Scientist: The target is the CRISPR-associated endoribonuclease Cas2 from the Bacteroidota/Chlorobiota group, and the design is an 83-residue minibinder.

Target sequence: MIVWVLYDIENDRARTKVSKFCQQAGLSRVQYSVFLGTIDAHRRDTLALQVEEVIDADKDKVYILPMSKDEVREAVCLGQALDEKLVTDQVQSLFF

Starting binder: SIYKIRRQIFTLAINFLSAARKADGTESLEDLEKLLKAGKIALSLLEIFMKVMGYEQEPSYQKLANDLKDRIAKVERLVREAQ

Predicted starting complex, target first:
């Protein structure tokens, strides 16, 4: 399956360990604290357990988000649903 | 491309969650209002994405959306306290 992994981890050492777990699971970094790749259900469950062992469950957030392989049809629908140039410009200005 | 759009939504969401976690009331009203706006945009985009993709019942997406709502509520309190 294709997954996105996102995380917000306060402790630097824990964050480095989670990044390493994602790389060892075969995922690629696509942004700071964002990974993407293909993993099977066994590797995904192993990754989740490894993450749980090193994070602070009360403060830290980790998300393993599944993604559909049929992206062409979904890209058209998503582009139509997100047709607000003003919203996109506002997002860019907030991060620039 | 679709990967860019998905990456932008998720990056906005996680950056907001991180900034909202770190926020403690020492920020200016202007900065808190910008942060609140970013959080509301992130949640709106995520909810549209979830509806279009059919992920509304996926627990991992629900968790992300709920955590966004919680951090938005925190920042709303900080904005009120800064006024």
């Amino acid at each position: 399956m294709i997954v996105w992994v996102l995380y917000d981890i306060e402790n630097d050492r824990a964050r480095t360990k989670v990044s390493k777990f994602c790389q060892q699971a075969g995922l690629s970094r696509v942004q700071y604290s964002v990974f993407l790749g293909t993993i099977d259900a066994h590797r995904r469950d192993t990754l989740a357990l490894q993450v749980e062992e090193v994070i602070d469950a009360d403060k830290d957030k980790v998300y393993i988000l599944p993604m559909s392989k049929d992206e062409v049809r979904e890209a058209v629908c998503l582009g139509q649903a997100l047709d607000e140039k003003l919203v996109t410009d506002q997002v860019q200005s907030l991060f620039f | 491309s679709i990967y860019k759009i998905r990456r932008q939504i998720f990056t906005l969401a996680i950056n907001f969650l991180s900034a909202a976690r770190k926020a403690d009331g020492t920020e200016s009203l202007e900065d808190l209002e910008k942060l609140l706006k970013a959080g509301k945009i992130a949640l709106s985009l995520l909810e549209i994405f979830m509806k279009v993709m059919g992920y509304e019942q996926e627990p991992s997406y629900q968790k992300l959306a709920n955590d966004l709502k919680d951090r938005i509520a925190k920042v709303e309190r900080l904005v009120r306290e800064a006024q």

How does the binder sit?

Colleague: Its first helix lies across the target's strands, with Phe10 and Ile14 against target Leu6. Its second helix meets target Leu78, Leu82 and Val87, and its third runs along target Tyr63 to Pro66. These structures and all the binding outcomes are computed, with no measured affinities behind them.

Scientist: What does Ile14Tyr do in the binder?

Colleague: Ile14 nestles against target Leu6, Tyr7, Asp8 and Tyr63. With tyrosine, computed binding goes down sharply. The mutant has no reliable placement, so I can only infer that the ring is too bulky.

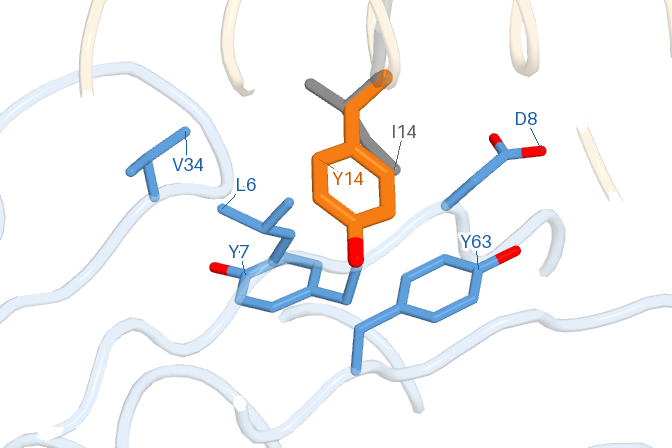
Ile14Tyr laid onto the earlier pose near target Leu6 and Tyr63, with the old side chain gray, the new one orange and target residues blue. Throughout, dashed lines are the polar contacts of just the one model drawn; only those that persist from model to model count as bonds in the text.

Scientist: And Ile14Phe?

Colleague: It replaces the same isoleucine beside target Leu6 and Tyr63, and is strongly disfavored by the calculation. Again no dependable complex emerges, suggesting that tyrosine's hydroxyl is not the main problem.

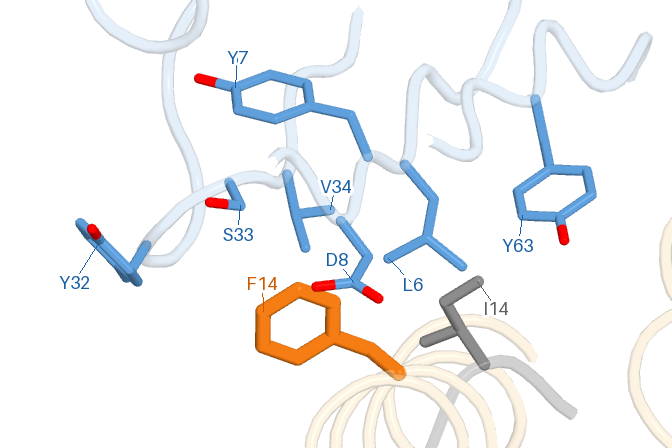
Ile14Phe among target Leu6, Asp8, Val34 and Tyr63.

Scientist: What about Leu64Trp?

Colleague: Leu64, in the binder's third helix, rests on target Tyr63. Tryptophan is predicted to diminish binding greatly. The pose becomes uncertain, perhaps because the large ring cannot fit.

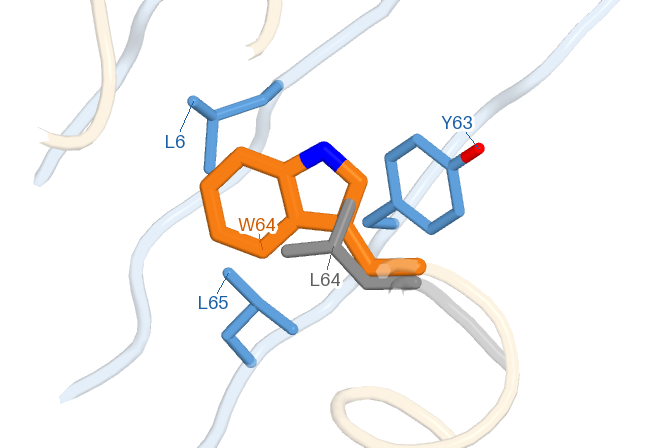
Leu64Trp beside target Leu6, Tyr63 and Leu65.

Scientist: How does Ile2Val + Arg6Lys + Arg7His + Arg21Leu fare?

Colleague: In the binder's first helix, Ile2 touches target Ala75, and Arg7 touches target Trp4, Val30 and Gln31. Arg6 forms salt bridges with target Glu71 and Glu74, and Arg21 with target Asp8 and Glu10. Computed binding goes far down. There is no trustworthy pose, and no single change can be blamed.

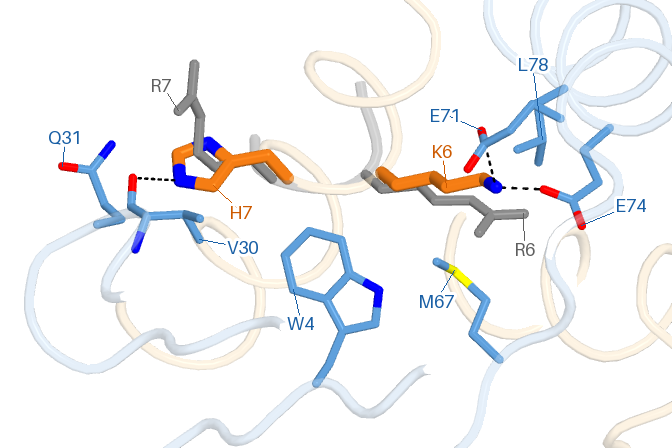
Arg6Lys and Arg7His near target Trp4, Gln31, Glu71 and Glu74.

Scientist: And Arg21His + Leu45Tyr + Val52Met + Tyr61Leu?

Colleague: Besides Arg21's salt bridges, this involves Leu45 on target Val87, Val52 on target Cys77 and Leu78, and Tyr61, which hydrogen-bonds to the backbone of target Pro66. The calculation strongly disfavors the mutant. With every helix altered and the placement unclear, the cause stays open.

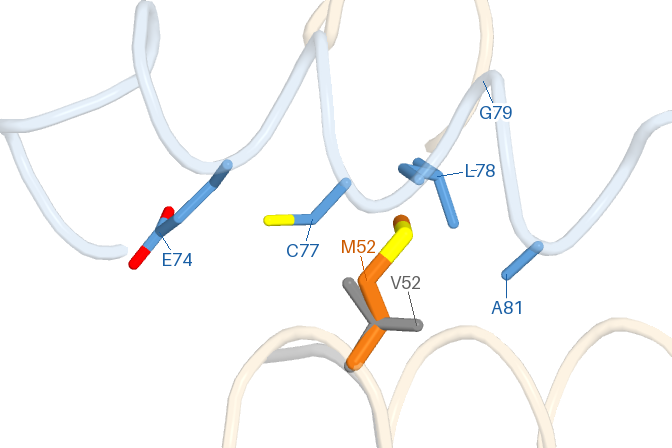
Val52Met laid onto the earlier pose near target Cys77 and Leu78.

Scientist: What happens with Ile14Glu?

Colleague: Ile14's neighbors include the target's nonpolar Leu6 and acidic Asp8. Computed binding goes down steeply, and no convincing pose remains. Burying a negative charge beside an aspartate is probably costly. The starting design is still the baseline.

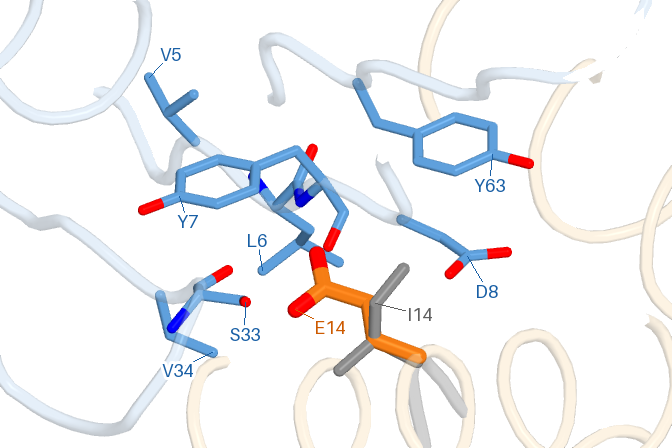
Ile14Glu laid onto the earlier pose near target Leu6, Asp8 and Tyr63.

Scientist: What about Arg7Glu?

Colleague: Arg7 lies against target Trp4, Val30 and Gln31. Glutamate is predicted to boost binding, and this mutant becomes the baseline. Glu7 keeps those neighbors and adds a hydrogen bond to target Gln31, which may explain the gain. Elsewhere, binder Ile5 reaches target Leu82, while Arg6 loses its bridge to target Glu71 and Leu12 leaves target Val91.

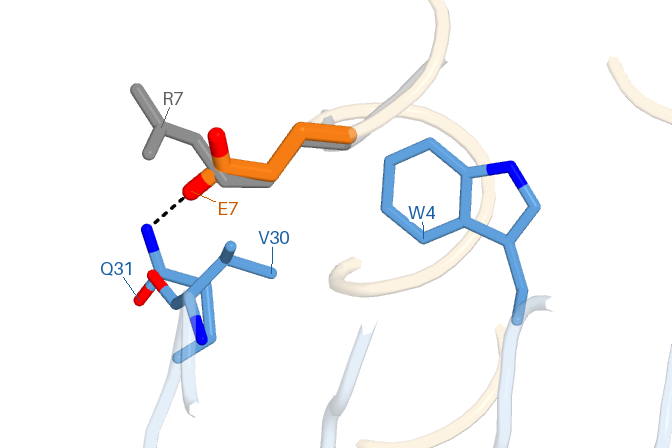
Arg7Glu with target Trp4, Val30 and Gln31.

Scientist: On that baseline, what does Arg6Lys do?

Colleague: Arg6 now touches target Met67 and pairs with target Glu74. Lysine is favored by the calculation and carried forward. It gives up the salt bridge and lies against target Trp4 and Met67, while binder Ile48 loses target Ala81 and Lys85. Nonpolar fit may matter more here than charge pairing. This change also appears in an earlier disfavored combination, so a group's result need not apply to each member.

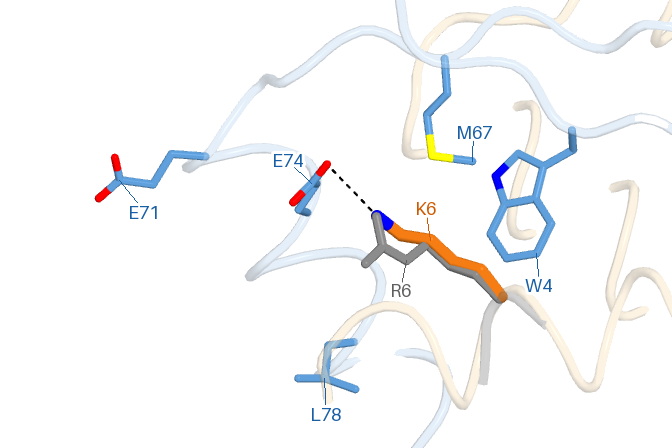
Arg6Lys near target Trp4, Met67 and Glu74.

Scientist: And Glu47Gln?

Colleague: Glu47, on the binder's second helix, has no persistent contact with the target. Computed binding is about the same, so the baseline stays. Glutamine finds no partner either, which probably explains the indifference.

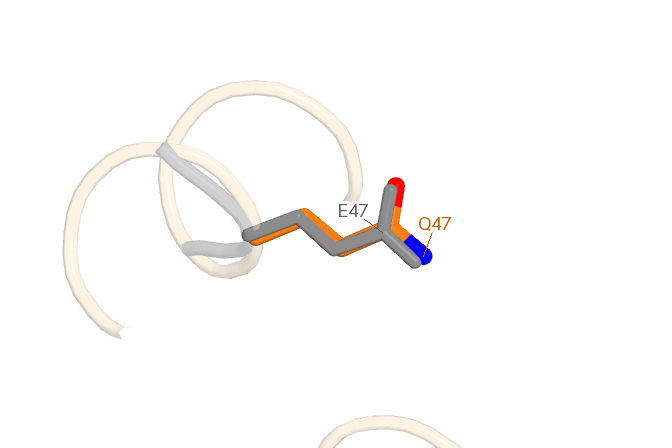
Glu47Gln, with no target residue close enough to draw.

Scientist: How about Arg71Phe?

Colleague: Arg71, in the binder's third helix, forms a salt bridge with target Asp8. The calculation has no real preference, and arginine stays. Phenylalanine makes no lasting contact, and packing is lost between binder Tyr3 and target Leu36, and between binder Arg21 and target Asp8 and Glu10. The contacts don't explain why this costs so little.

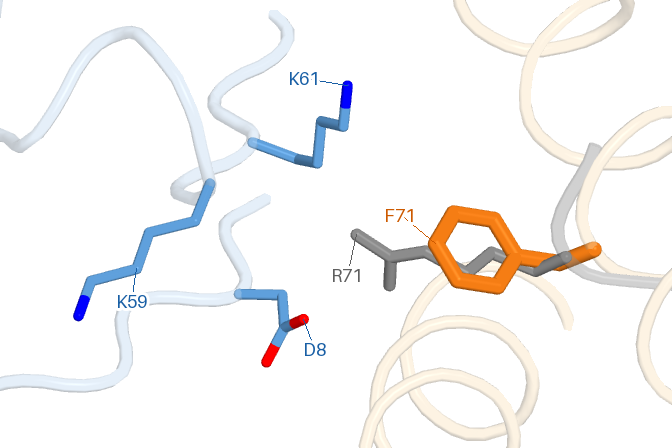
Arg71Phe near target Asp8, Lys59 and Lys61.

Scientist: What does Leu12Tyr do?

Colleague: Leu12, on the binder's first helix, touches target Val91 and Phe95. Computed binding holds level, and leucine is retained. Tyrosine keeps only target Val91, while binder Ile2 gains target Leu78 and Ile48 regains target Ala81. These shifts may cancel out.

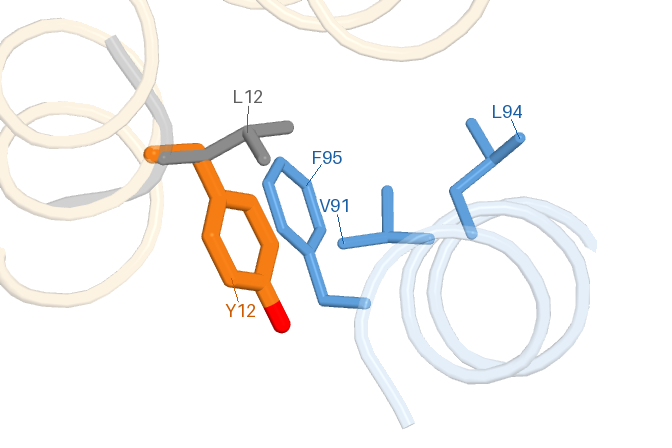
Leu12Tyr beside target Val91, Leu94 and Phe95.

Scientist: And Ser18Asn + Arg21His + Phe49Val + Leu64Ile?

Colleague: Binder Ser18 hydrogen-bonds to target Asp8, Arg21 bridges to target Asp8 and Glu10, Phe49 touches target Met67, and Leu64 meets target Tyr63. The set is predicted to diminish binding severely, leaving the pose unresolved. Every mutant replacing Arg21 so far fares badly, which hints that its charge matters, but none isolates it.

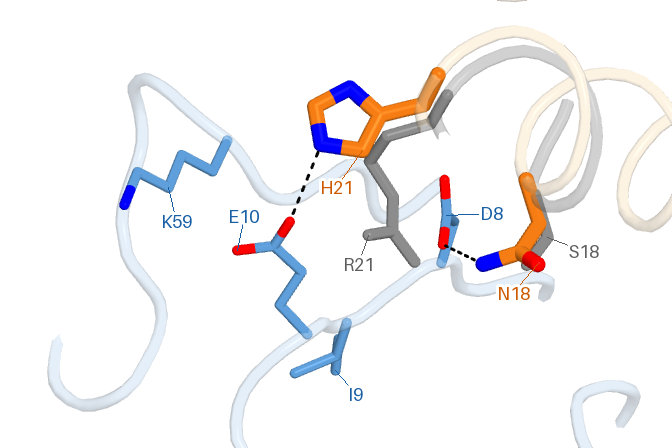
Arg21His and Ser18Asn near target Asp8 and Glu10.

Scientist: What about Gln8Leu + Ala19Gly + Glu58Met + Ser60Ala?

Colleague: Binder Gln8 and Ala19 have no regular target partners. Glu58, in a loop, grazes target Pro66, and Ser60 skims target Tyr63 through Pro66. Computed binding goes up, and all four changes enter the baseline. Met58 now rests on target Pro66, Leu8 brushes target Phe95, Ala60 keeps its light contact, and Gly19 stays clear. Better nonpolar coverage is a plausible reason, though no change can take individual credit.

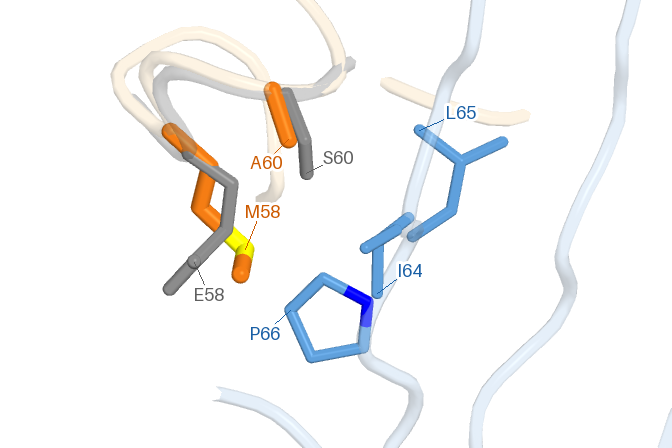
Ser60Ala and Glu58Met alongside target Ile64, Leu65 and Pro66.

Scientist: What happens with Leu8Val?

Colleague: Leu8 only brushes target Phe95. Predicted binding is essentially unchanged, so leucine stays. Valine sits more steadily against that ring, but the contact apparently adds little.

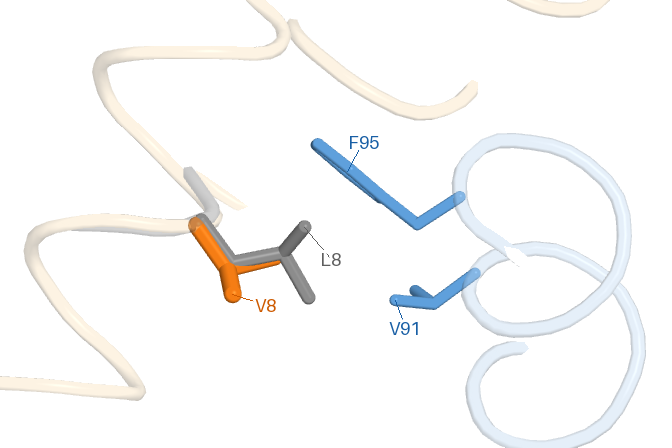
Leu8Val near target Val91 and Phe95.

Scientist: And Ile9Val + Leu17Phe + Lys37His + Lys63Met?

Colleague: Binder Ile9 lightly touches target Leu82, and Lys37 grazes target Ser93. Binder Leu17 and Lys63 lean on target Tyr63, with the lysine near the like-charged target Lys61. This mutant is heavily disfavored by the calculation and cannot be placed reliably. Crowding at target Tyr63 might outweigh any relief of repulsion, but the changes aren't separated.

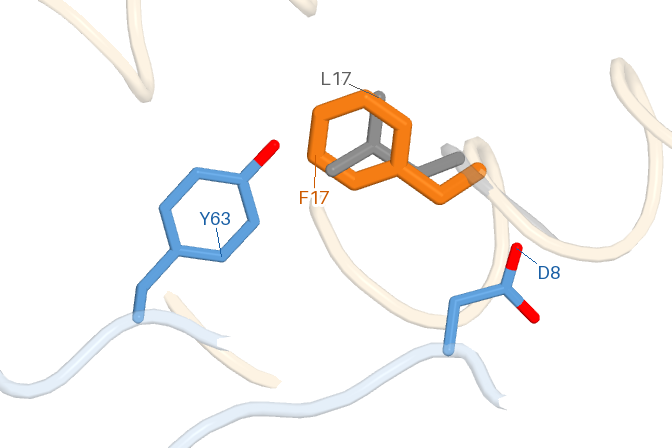
Leu17Phe beside target Asp8 and Tyr63.

Scientist: How does Leu12Arg fare?

Colleague: In this baseline, Leu12 contacts target Leu94. Computed binding goes down, and the change is dropped. Arginine still reaches that leucine, and binder Ile5 gains target Leu78, so lost contacts don't explain it. Since tyrosine is tolerated, the likelier problem is charge against a greasy patch.

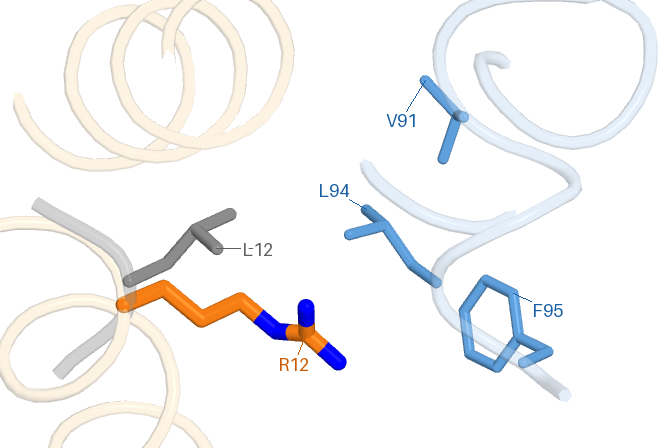
Leu12Arg with target Val91, Leu94 and Phe95.

Scientist: What about Ile2Ser?

Colleague: Ile2, at the start of the binder's first helix, touches target Ala75 and Leu78. The calculation rates the mutant about even, and the baseline stands. Serine merely grazes target Glu74, and binder Tyr3 loses target Trp4, suggesting that this end's packing is dispensable.

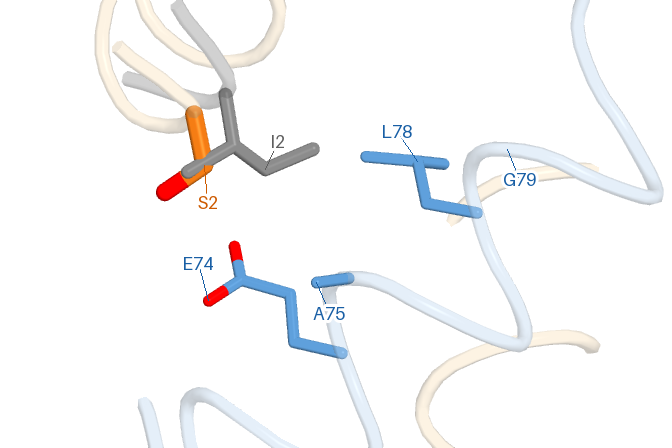
Ile2Ser near target Glu74, Ala75 and Leu78.

Scientist: And Lys6Ala?

Colleague: Lys6 lies against target Trp4, Met67 and Leu78. Alanine is predicted to boost binding and is kept. It still touches target Trp4 and Met67, while binder Ile2 and Tyr3 both gain target Met67, and Tyr3 also reaches the target's Ile2. A small side chain may let the helix settle closer, consistent with the progression from arginine through lysine to alanine.

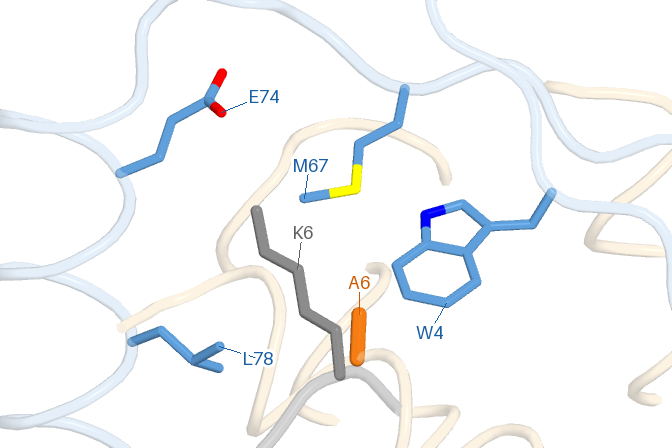
Lys6Ala among target Trp4, Met67, Glu74 and Leu78.

Scientist: Which design comes out best overall?

Colleague: The one carrying Arg6Ala + Arg7Glu + Gln8Leu + Ala19Gly + Glu58Met + Ser60Ala. Its computed binding is far above the starting design's, and its interface is predicted with confidence.

Final binder: SIYKIAELIFTLAINFLSGARKADGTESLEDLEKLLKAGKIALSLLEIFMKVMGYEQMPAYQKLANDLKDRIAKVERLVREAQ

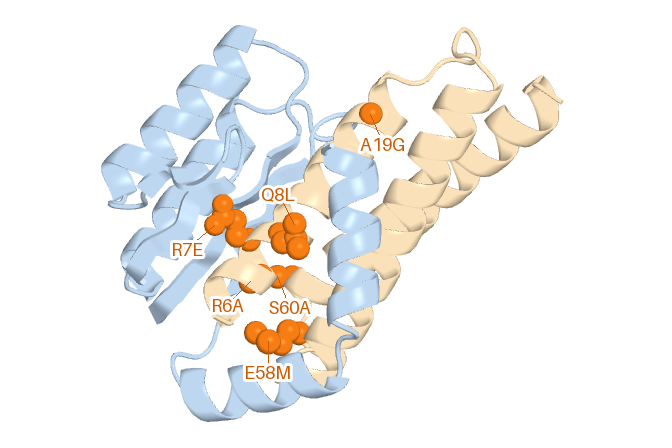
The whole final complex, with the target pale blue, the binder pale orange and side chains that differ from the start as orange spheres.

Scientist: So what does this target want from a binder?

Colleague: The predictions favor compact nonpolar side chains over its strands. That means alanine at binder position 6 against target Trp4 and Met67, isoleucine at 14 by target Leu6, and leucine at 64 on target Tyr63. At binder position 7 they favor glutamate, hydrogen-bonded to target Gln31. Methionine at 58, covering target Pro66, is favored as part of a group.

The modelled interface also rests on binder Phe10, Leu17, Phe49, Val52 and Tyr61, with Ser18 and Arg21 serving the target's acidic patch around Asp8, though none of these is changed alone. Binder positions 2, 8, 47 and 71 tolerate the single changes tried, so not every contact or salt bridge needs preserving. The predictions argue against aromatic rings or negative charge at 14, tryptophan at 64, and arginine at 12, where an uncharged leucine or tyrosine suits the target's nonpolar end.